# Side-chain replacements in a minibinder for a TPR domain protein

The target is the cytochrome c-type biogenesis protein H TPR domain-containing protein from Verrucomicrobiota.

Target sequence: MDMECMLNDAVFAFTLGEDQKAKELLCEILEQDSKNFEAWRALSEVHLALNQADEAEQACLRALELQPKDLTSVVSLARILVRKGDKDGAEEASAKARILGWKEELAEDS

Starting binder sequence: SSIVRRFKEILKQVLFSVNEIDRAISKDSSEALYIADHVLIAIGEFFRQLSEEELEELRKNSSDLFALLLLYRYVKDVRRELREQ

Co-folded model of the target and the binder:
């Protein structure tokens, strides 16, 4: 409950451009629950917006350890790797995102 | 429910549009800006149409809502940067 409220506050602060506040709230959540997928996913985007691409990649990889098939996180990874100049890694992540999206479409059609 | 299904559909469309923006950004920035503008319009139209009951139902599916909000922030940033060029 309190942690869900903090997560909500962090994501909304981020959408309002309060990036440092969002980062602090997310880091506090992860100190209490290092396996919080939502906090890792949001933190990767906050780091990227702050131009902290190495930290963004590490947070994104933590989110993907928890939910390896999360399409949003795979797309984020591709964007982060472009920012870092890792062209091959970015192409690999983009290909994975296309495959995951295609599998999701087929599962919904059955 | 039907609102959760429609929300998942717009989230998927936004995710694929973000991929299109990323591929266009260095090659054809006018195309990237066009896509970014339309994504933001689509998100706004979707939320503008929601009743309070529908909004509350979406809050119960908070993971997808957070995903959309994170993407929304990204698309706003891209649009701003492209317009400043």
């Amino acid at each position: 409950m309190d942690m869900e409220c903090m997560l909500n506050d962090a994501v909304f602060a981020f959408t309002l451009g309060e990036d440092q506040k969002a980062k602090e709230l997310l880091c506090e959540i992860l100190e209490q629950d290092s396996k919080n997928f939502e906090a890792w996913r949001a933190l990767s985007e906050v780091h990227l917006a702050l131009n902290q691409a190495d930290e963004a990649e590490q947070a994104c990889l933590r989110a993907l350890e928890l939910q390896p098939k999360d399409l949003t996180s795979v797309v984020s990874l591709a964007r982060i790797l472009v920012r870092k100049g890792d062209k091959d890694g970015a192409e690999e992540a983009s290909a994975k995102a296309r495959i995951l999206g295609w599998k999701e479409e087929l599962a919904e059609d059955s | 429910s039907s609102i959760v299904r429609r929300f998942k559909e717009i989230l998927k469309q936004v995710l694929f549009s973000v991929n299109e923006i990323d591929r266009a950004i260095s090659k054809d920035s006018s195309e990237a800006l066009y896509i970014a503008d339309h994504v933001l319009i689509a998100i706004g139209e979707f939320f503008r149409q929601l009743s309070e009951e529908e909004l509350e139902e979406l809050r119960k599916n908070s993971s997808d809502l957070f995903a959309l909000l994170l993407l929304y922030r990204y698309v706003k940033d891209v649009r701003r940067e492209l317009r400043e060029q």

All structures and binding effects described here come from computation rather than measurement.

## Helices 1 and 4 around the target's Phe14 and Val75

What does Leu70→Arg + Arg73→His do to the starting binder? Leu70 rests against the target's Phe14, Arg41, Ala42 and Glu45, while Arg73 lies on Phe14, hydrogen-bonds to its backbone and forms a salt bridge with Asp19.

The mutant is predicted to destabilize the complex severely. No reliable binding arrangement emerges, so its contacts are unknown. Arginine may be hard to bury in leucine's place, and histidine may fall short of the target's Asp19.

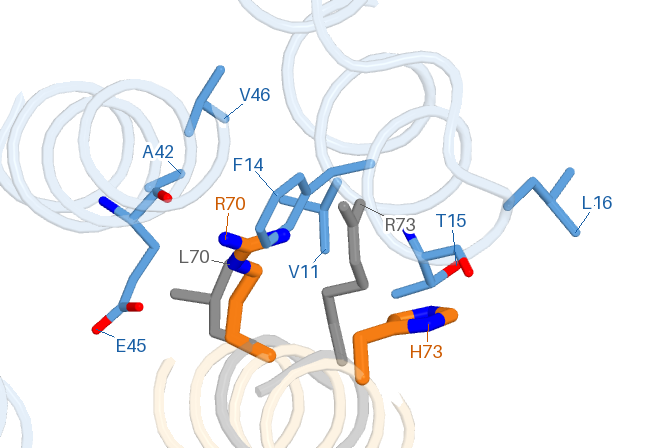
Leu70→Arg + Arg73→His, overlaid on the earlier pose near the target's Phe14, Ala42 and Glu45, with old side chains gray, new ones orange and target residues blue. The close-ups each come from a single predicted structure, whose polar contacts are dashed; the text follows the consensus of the predictions, so the two can differ.

How does Leu15→Thr + Leu69→Asn fare? Leu15, on helix 1, covers the target's Leu71, Thr72 and Val75. Leu69, on helix 4, meets its Val11, Phe12 and Thr15.

A large destabilization is predicted. The binder sits differently, with Thr15 making no lasting contact and Asn69 touching the target's Phe14. Both replacements are more polar than leucine and probably cover these largely nonpolar patches poorly.

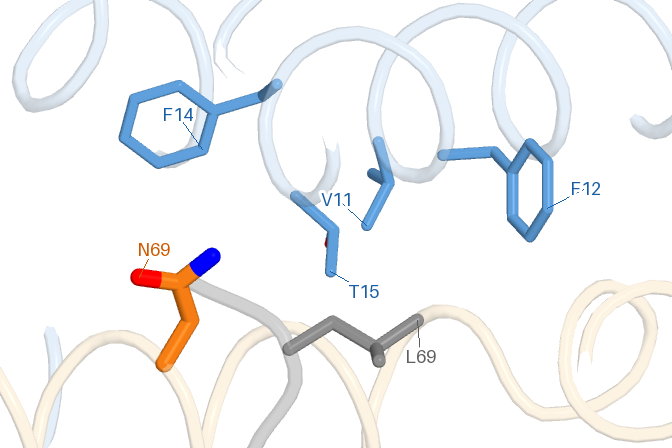
Leu69→Asn beside the target's Val11, Phe12, Phe14 and Thr15.

What follows from Lys12→Arg + Leu70→Val? Lys12 forms a salt bridge with the target's Glu108, and Leu70 occupies the site by its Phe14 and Ala42.

Predicted stability is about unchanged, and the starting design remains the incumbent, the best so far. Arg12 keeps the salt bridge, as its charge would suggest. The binder adopts another pose, which brings Val70 against the target's Glu45, Thr72 and Val75, perhaps compensating for the packing it gives up.

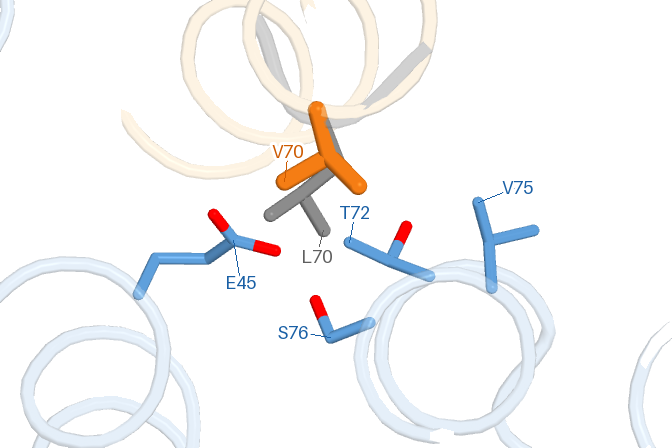
Leu70→Val near the target's Glu45, Thr72 and Val75, with the old binder overlaid on the new pose.

What happens with Val18→Pro + Arg73→His? Val18 only grazes the target's Val75 and Arg79, whereas Arg73 engages its Phe14 and Asp19.

This pair is predicted to destabilize the complex greatly, and no dependable pose is found. Proline lacks a backbone amide hydrogen and may distort helix 1. His73 also appeared in the first mutant, which makes it suspect, though it has not been tested alone.

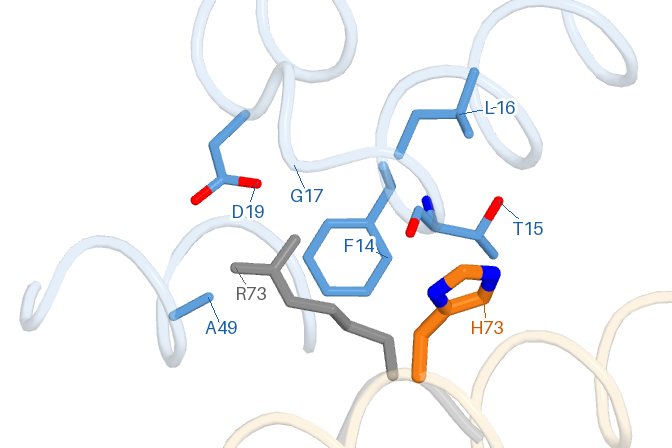
Arg73→His, overlaid on the earlier pose near the target's Phe14, Thr15 and Asp19.

## Positions 22 and 23 and the helix 4 face

How does Arg23→Met + Leu70→Val compare with the incumbent? Arg23 lies close to a like charge, the target's Arg98, and Leu70 sits against its Phe14 and Ala42.

The complex is predicted to be much less stable. The pose shifts, leaving Met23 just brushing the target's Arg98 and Val70 on its Glu45 and Thr72. The binder's Phe66 slides from the target's Leu7 and Asn8 to Phe14 and Ala42, and the binder's Asp22 leaves Arg79. This rearrangement may outweigh any relief of charge repulsion.

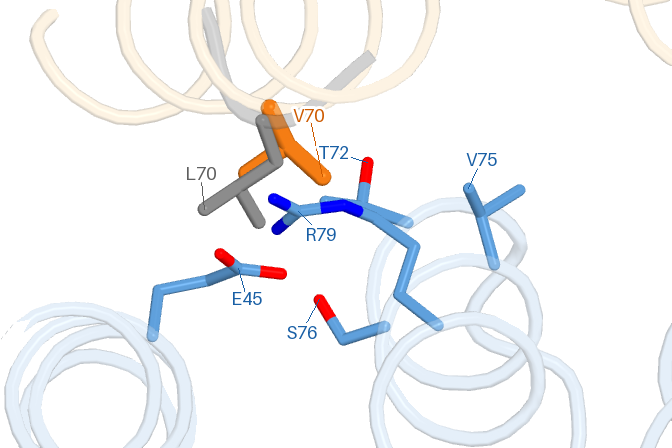
Leu70→Val near the target's Glu45, Thr72 and Arg79, with the old binder overlaid on the new pose.

And what of Asp22→Thr + Arg23→Met? Asp22 leans on the target's Arg79, while Arg23 faces its Arg98.

The mutant is predicted to stabilize the complex and becomes the incumbent. Thr22 touches the target's Arg79 and Val82, and Met23 lies across Ala90, Glu91 and Ser94. The binder's Val18 now packs against the target's Val75, and its Asn19 hydrogen-bonds to the side chain and backbone of Ser94. The two uncharged residues seem to let helix 1 settle in, though their shares cannot be separated.

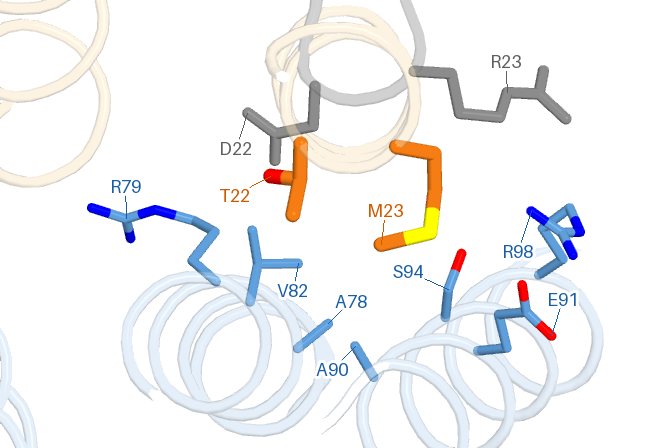
Asp22→Thr + Arg23→Met among the target's Arg79, Val82, Glu91, Ser94 and Arg98.

What is the effect of Leu71→Met + Arg73→Phe? Leu71 scarcely reaches the target's Thr72, and Arg73 makes its polar bonds to Asp19 and the Phe14 backbone.

The prediction is a sharp loss of stability. Met71 makes only glancing contacts, and Phe73 rests on the target's Thr15. The binder's Leu69 leaves the target's Val11 and Phe12, and Leu70 leaves Arg41. Phenylalanine cannot supply arginine's polar bonds, which plausibly loosens helix 4.

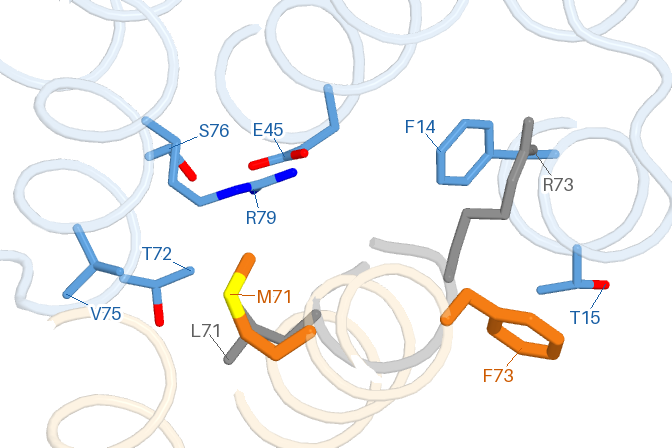
Leu71→Met + Arg73→Phe near the target's Phe14, Thr15, Glu45 and Thr72.

How does the complex respond to Leu70→His + Leu71→Val? Leu70 contacts the target's Phe14, Arg41, Ala42 and Glu45, while Leu71 skims its Thr72.

These replacements are predicted to destabilize it strongly. His70 touches the target's Phe14 and hydrogen-bonds to Glu45, but Val71 has no consistent partner. The binder's Phe66 trades the target's Asn8 for Ala42, and Leu69 loses Val11 and Phe12. The new hydrogen bond apparently cannot repay the disturbed packing.

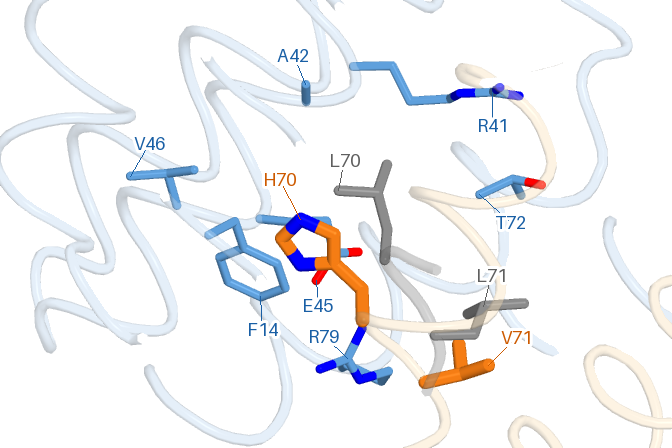
Leu70→His + Leu71→Val near the target's Phe14, Ala42, Glu45 and Thr72.

What comes of Val18→Phe + Ser63→Asn? Val18 sits on the target's Val75. Ser63 hydrogen-bonds to the target's Glu38 and Arg41, with a backbone hydrogen bond to Arg41 as well.

Predicted stability falls steeply, and the binder cannot be placed with confidence. Both new side chains are larger, so crowding at either site is a possible cause.

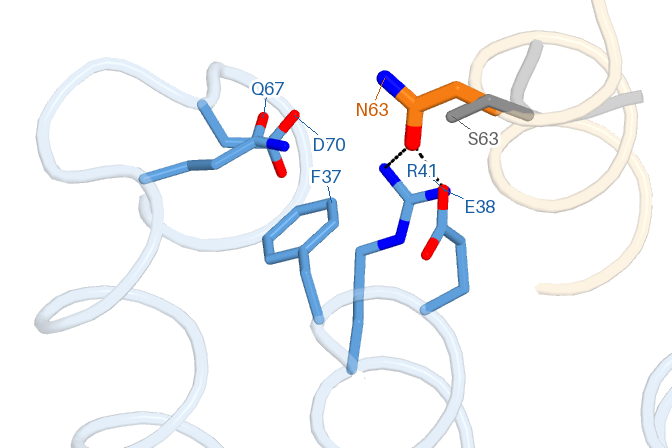
Ser63→Asn beside the target's Phe37, Glu38 and Arg41.

## The middle of helix 1

What does Phe16→Leu + Thr22→Ile do? Phe16 lies over the target's Gly101, and Thr22 against its Arg79 and Val82.

The mutant is predicted to destabilize the complex considerably. Leu16 still covers the target's Gly101, while Ile22 keeps Arg79 but loses Val82. The binder's Glu20 gains a salt bridge with the target's Arg98. Isoleucine may fit less well than threonine, but such modest contact changes hardly explain so large a loss.

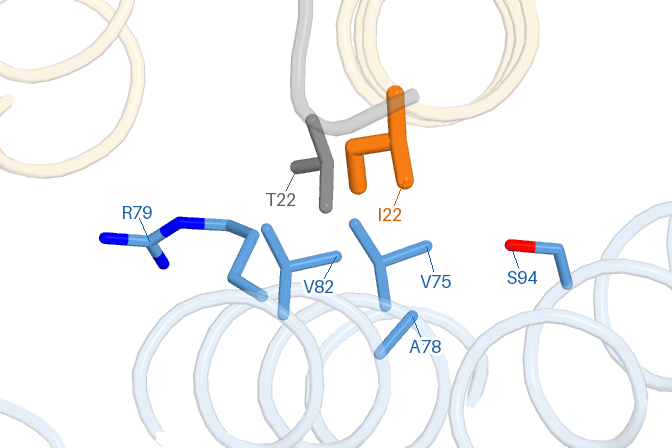
Thr22→Ile near the target's Ala78, Arg79 and Val82.

Where does Asn19→Thr + Met23→Arg leave the complex? Asn19 hydrogen-bonds to the target's Ser94, and Met23 spans its Ala90, Glu91 and Ser94.

The pair is predicted to be roughly neutral, so the incumbent stays. Thr19 takes over from Val18 on the target's Val75, the binder's Leu71 meets Thr72, and Arg23 again approaches Arg98. The new packing may offset the lost bonds and the returning repulsion. Neither Asn19 nor Met23 appears indispensable.

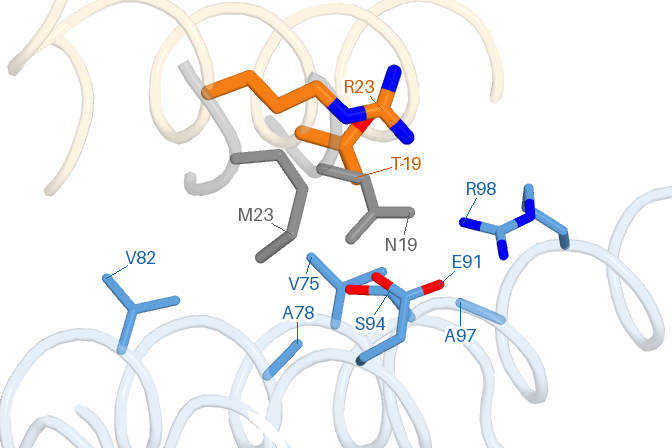
Asn19→Thr + Met23→Arg near the target's Val75, Ser94 and Arg98.

## Position 70 and the target's Phe14 and Ala42

What results from Met23→Arg + Leu70→Val? Met23 rests by the target's Glu91 and Ser94, and Leu70 by its Phe14 and Ala42.

A major destabilization is predicted. In a different pose, Arg23 hardly reaches the target's Arg98, and Val70 moves onto its Glu45, Thr72 and Val75. Each replacement has appeared in a neutral mutant, so their cost seems to depend on the surrounding sequence.

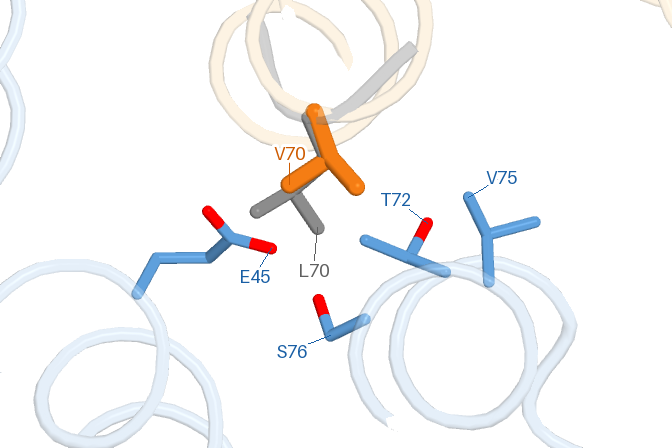
Leu70→Val near the target's Glu45, Thr72 and Val75, with the old binder overlaid on the new pose.

How does Ser63→Tyr + Leu70→Phe perform? Ser63 bonds to the target's Glu38 and Arg41, and Leu70 nestles among its Phe14, Arg41, Ala42 and Glu45.

It is predicted to destabilize the complex heavily. Tyr63 leans on the target's Glu38 and keeps only the backbone hydrogen bond to Arg41. Phe70 touches the target's Val11, Phe14, Ala42 and Glu45. The binder's Lys27 gains a salt bridge with Glu91, but Leu69 loses the target's Val11 and Phe12, suggesting that the added bulk displaces helix 4.

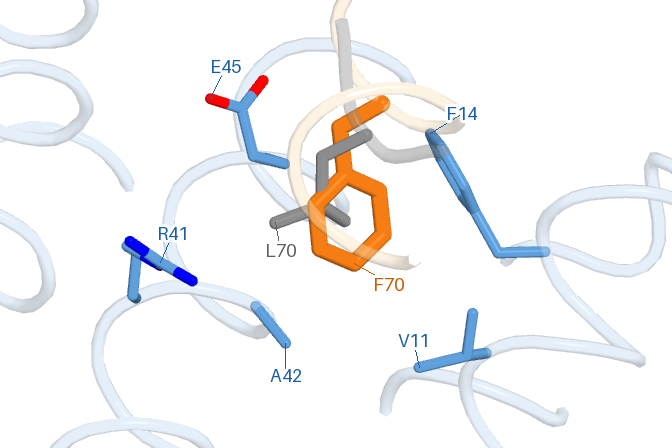
Leu70→Phe among the target's Val11, Phe14, Ala42 and Glu45.

What changes with Met23→Phe + Leu70→Met? Met23 contacts the target's Ala90, Glu91 and Ser94, while Leu70 holds the site beside its Phe14.

The modelled complex is far less stable. Phe23 retains only the target's Glu91, and Met70 keeps Phe14, Ala42 and Glu45. The binder's Glu20 and Lys27 gain salt bridges and Thr22 reaches the target's Ala78, but Phe66 loses Leu7 and Asn8, and Ala67 loses Thr72. Packing along helix 4 seems to matter more than these gains.

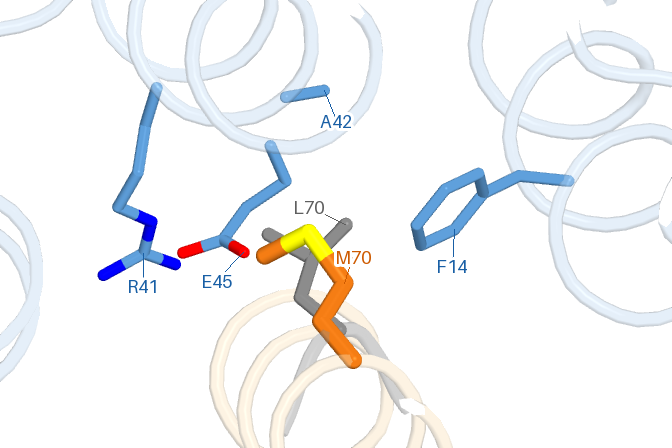
Leu70→Met beside the target's Phe14, Arg41, Ala42 and Glu45.

## Helix 1 near the target's Gly101, and the flanks of helix 4

What does Ile10→Leu + Lys12→Arg bring? Ile10 has no regular contact with the target, while Lys12 now forms salt bridges with its Glu105 and Glu108.

These replacements are predicted to stabilize the complex, and the mutant takes over as incumbent. Arg12 keeps the bridge to the target's Glu108 and lies along Gly101 and Glu105, even as the binder's Glu9 nears the like-charged Glu108. Arginine's broad tip may pack better here. However, it was part of a neutral pair earlier, and Leu10, still away from the target, could help through the fold.

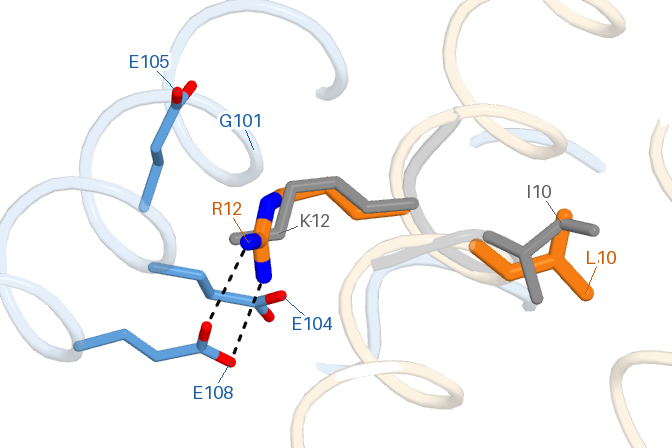
Ile10→Leu + Lys12→Arg, with the target's Gly101, Glu105 and Glu108.

How does Phe16→Leu + Tyr74→Val turn out? In the incumbent, Phe16 merely brushes the target's Arg98, and Tyr74 lies against its Arg79.

Predicted stability rises, making this mutant the new incumbent. Leu16 covers the target's Gly101, and Val74 keeps Arg79. The binder's Leu69 gains a backbone hydrogen bond to the target's Thr15, although Leu70 lets go of Arg41 and Glu45. Smaller side chains may allow a closer fit. Leu16's presence here also points to Ile22, or the different background, as the source of the earlier loss.

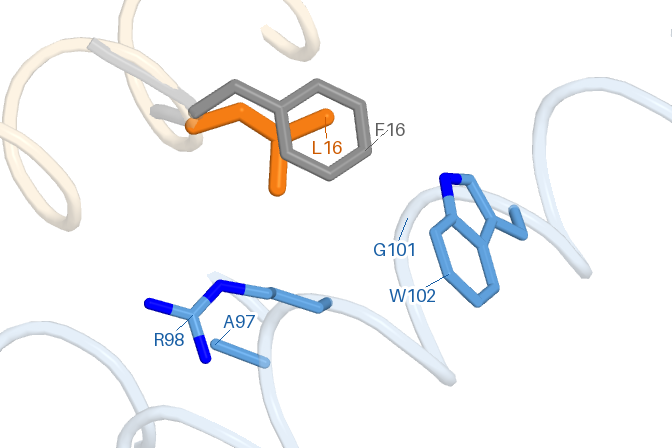
Phe16→Leu near the target's Arg98, Gly101 and Trp102.

What follows from Arg5→Met + Leu15→Phe? Arg5 has no persistent target partner, and Leu15 covers the target's Leu71, Thr72 and Val75.

The mutant is predicted to destabilize the complex, clearly but not drastically. Met5 grazes the target's Glu108, and Phe15 loses Val75. The binder's Arg12 and Leu16 both leave the target's Gly101, and Arg12 switches its salt bridge from Glu108 to Glu105. Despite some added packing on helix 4, the ring may be propping helix 1 away.

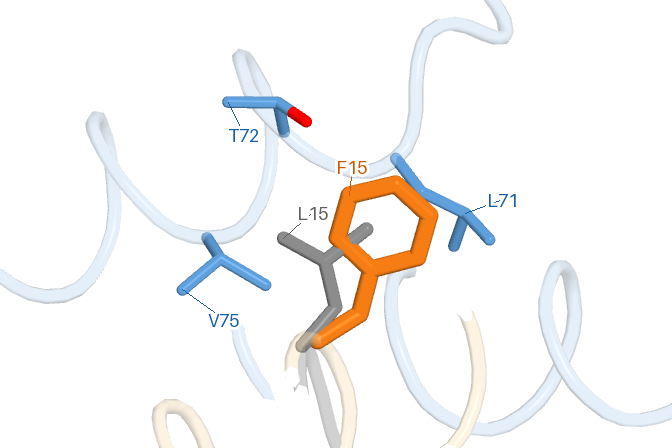
Leu15→Phe beside the target's Leu71, Thr72 and Val75.

What is the outcome of Ser63→Asn + Val74→Asp? Ser63 hydrogen-bonds to the target's Glu38 and Arg41, and Val74 rests on its Arg79.

The prediction is a large destabilization. Asp74 forms a salt bridge with the target's Arg79, and Asn63 keeps a bond to Glu38 and the backbone bond to Arg41. A few contacts appear elsewhere, but the binder's Leu69 loses the target's Val11, Phe12 and Thr15. Once again, new charge pairing seems a poor trade for that packing.

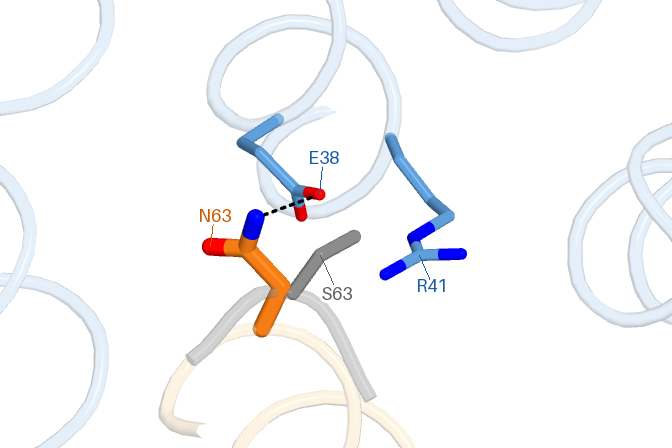
Ser63→Asn beside the target's Glu38 and Arg41.

How does Lys8→Arg + Leu70→Val compare with the incumbent? Lys8 only just reaches the target's Glu108, and Leu70 contacts its Phe14 and Ala42.

Stability is predicted to stay about the same, and the incumbent is kept. Arg8 makes no lasting contact, while Val70 meets the target's Val11, Phe14 and Glu45. The binder's Ser62 gains a hydrogen bond to the target's Glu4, and Leu69 loses its backbone bond to Thr15. Valine may be tolerated here because it stays on Phe14.

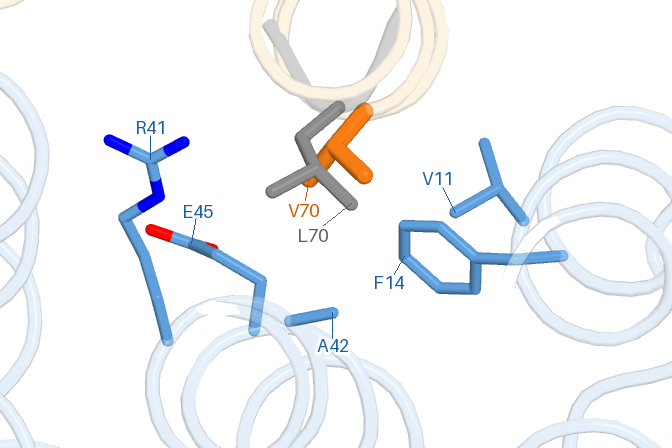
Leu70→Val among the target's Val11, Phe14 and Glu45.

## What the target wants from a binder

The best design carries Ile10→Leu + Lys12→Arg + Phe16→Leu + Asp22→Thr + Arg23→Met + Tyr74→Val. It is predicted to form a far more stable complex than the starting binder, with a confidently modelled interface.

Final binder sequence: SSIVRRFKELLRQVLLSVNEITMAISKDSSEALYIADHVLIAIGEFFRQLSEEELEELRKNSSDLFALLLLYRVVKDVRRELREQ

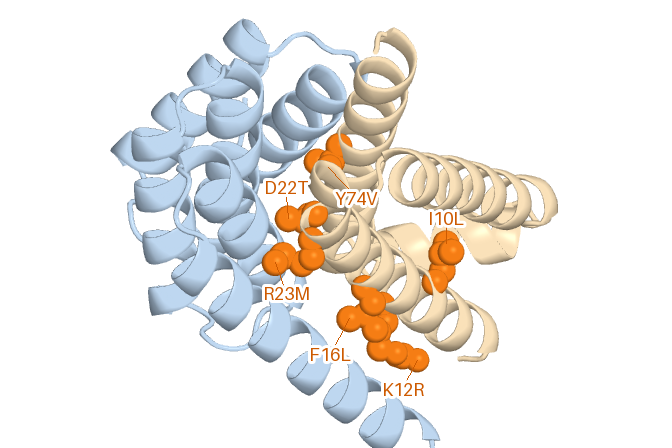
The whole final complex, with the target pale blue, the binder pale orange and side chains that differ from the start as orange spheres.

On helix 4, the predictions favor nonpolar packing: Phe66 on the target's Leu7, Asn8 and Val11, Leu69 on its Val11 and Phe12, and Leu70 on its Phe14 and Ala42. Valine at 70 is only sometimes tolerated. Around this core, they favor a small hydrogen-bonding Ser63 at the target's Glu38 and Arg41, Arg73 reaching its Asp19 and Phe14 backbone, and a compact Val74 against its Arg79.

On helix 1, they favor Arg12 near the target's Glu108, Leu15 on its Leu71, Thr72 and Val75, Leu16 over its Gly101, and Val18 beside its Val75. Uncharged Thr22 and Met23 suit the stretch by the target's Val82 and Ser94, where the binder's Asn19 adds hydrogen bonds.

Since every replacement was tested in a pair, individual preferences remain inferences. The predictions disfavor proline within helix 1, polar residues in place of the interface leucines, aromatic rings at 15, 18, 23, 63 or 70, and the loss of Arg73. Extra salt bridges and hydrogen bonds do not rescue predicted stability when the binder's Phe66 or Leu69 slips from its place.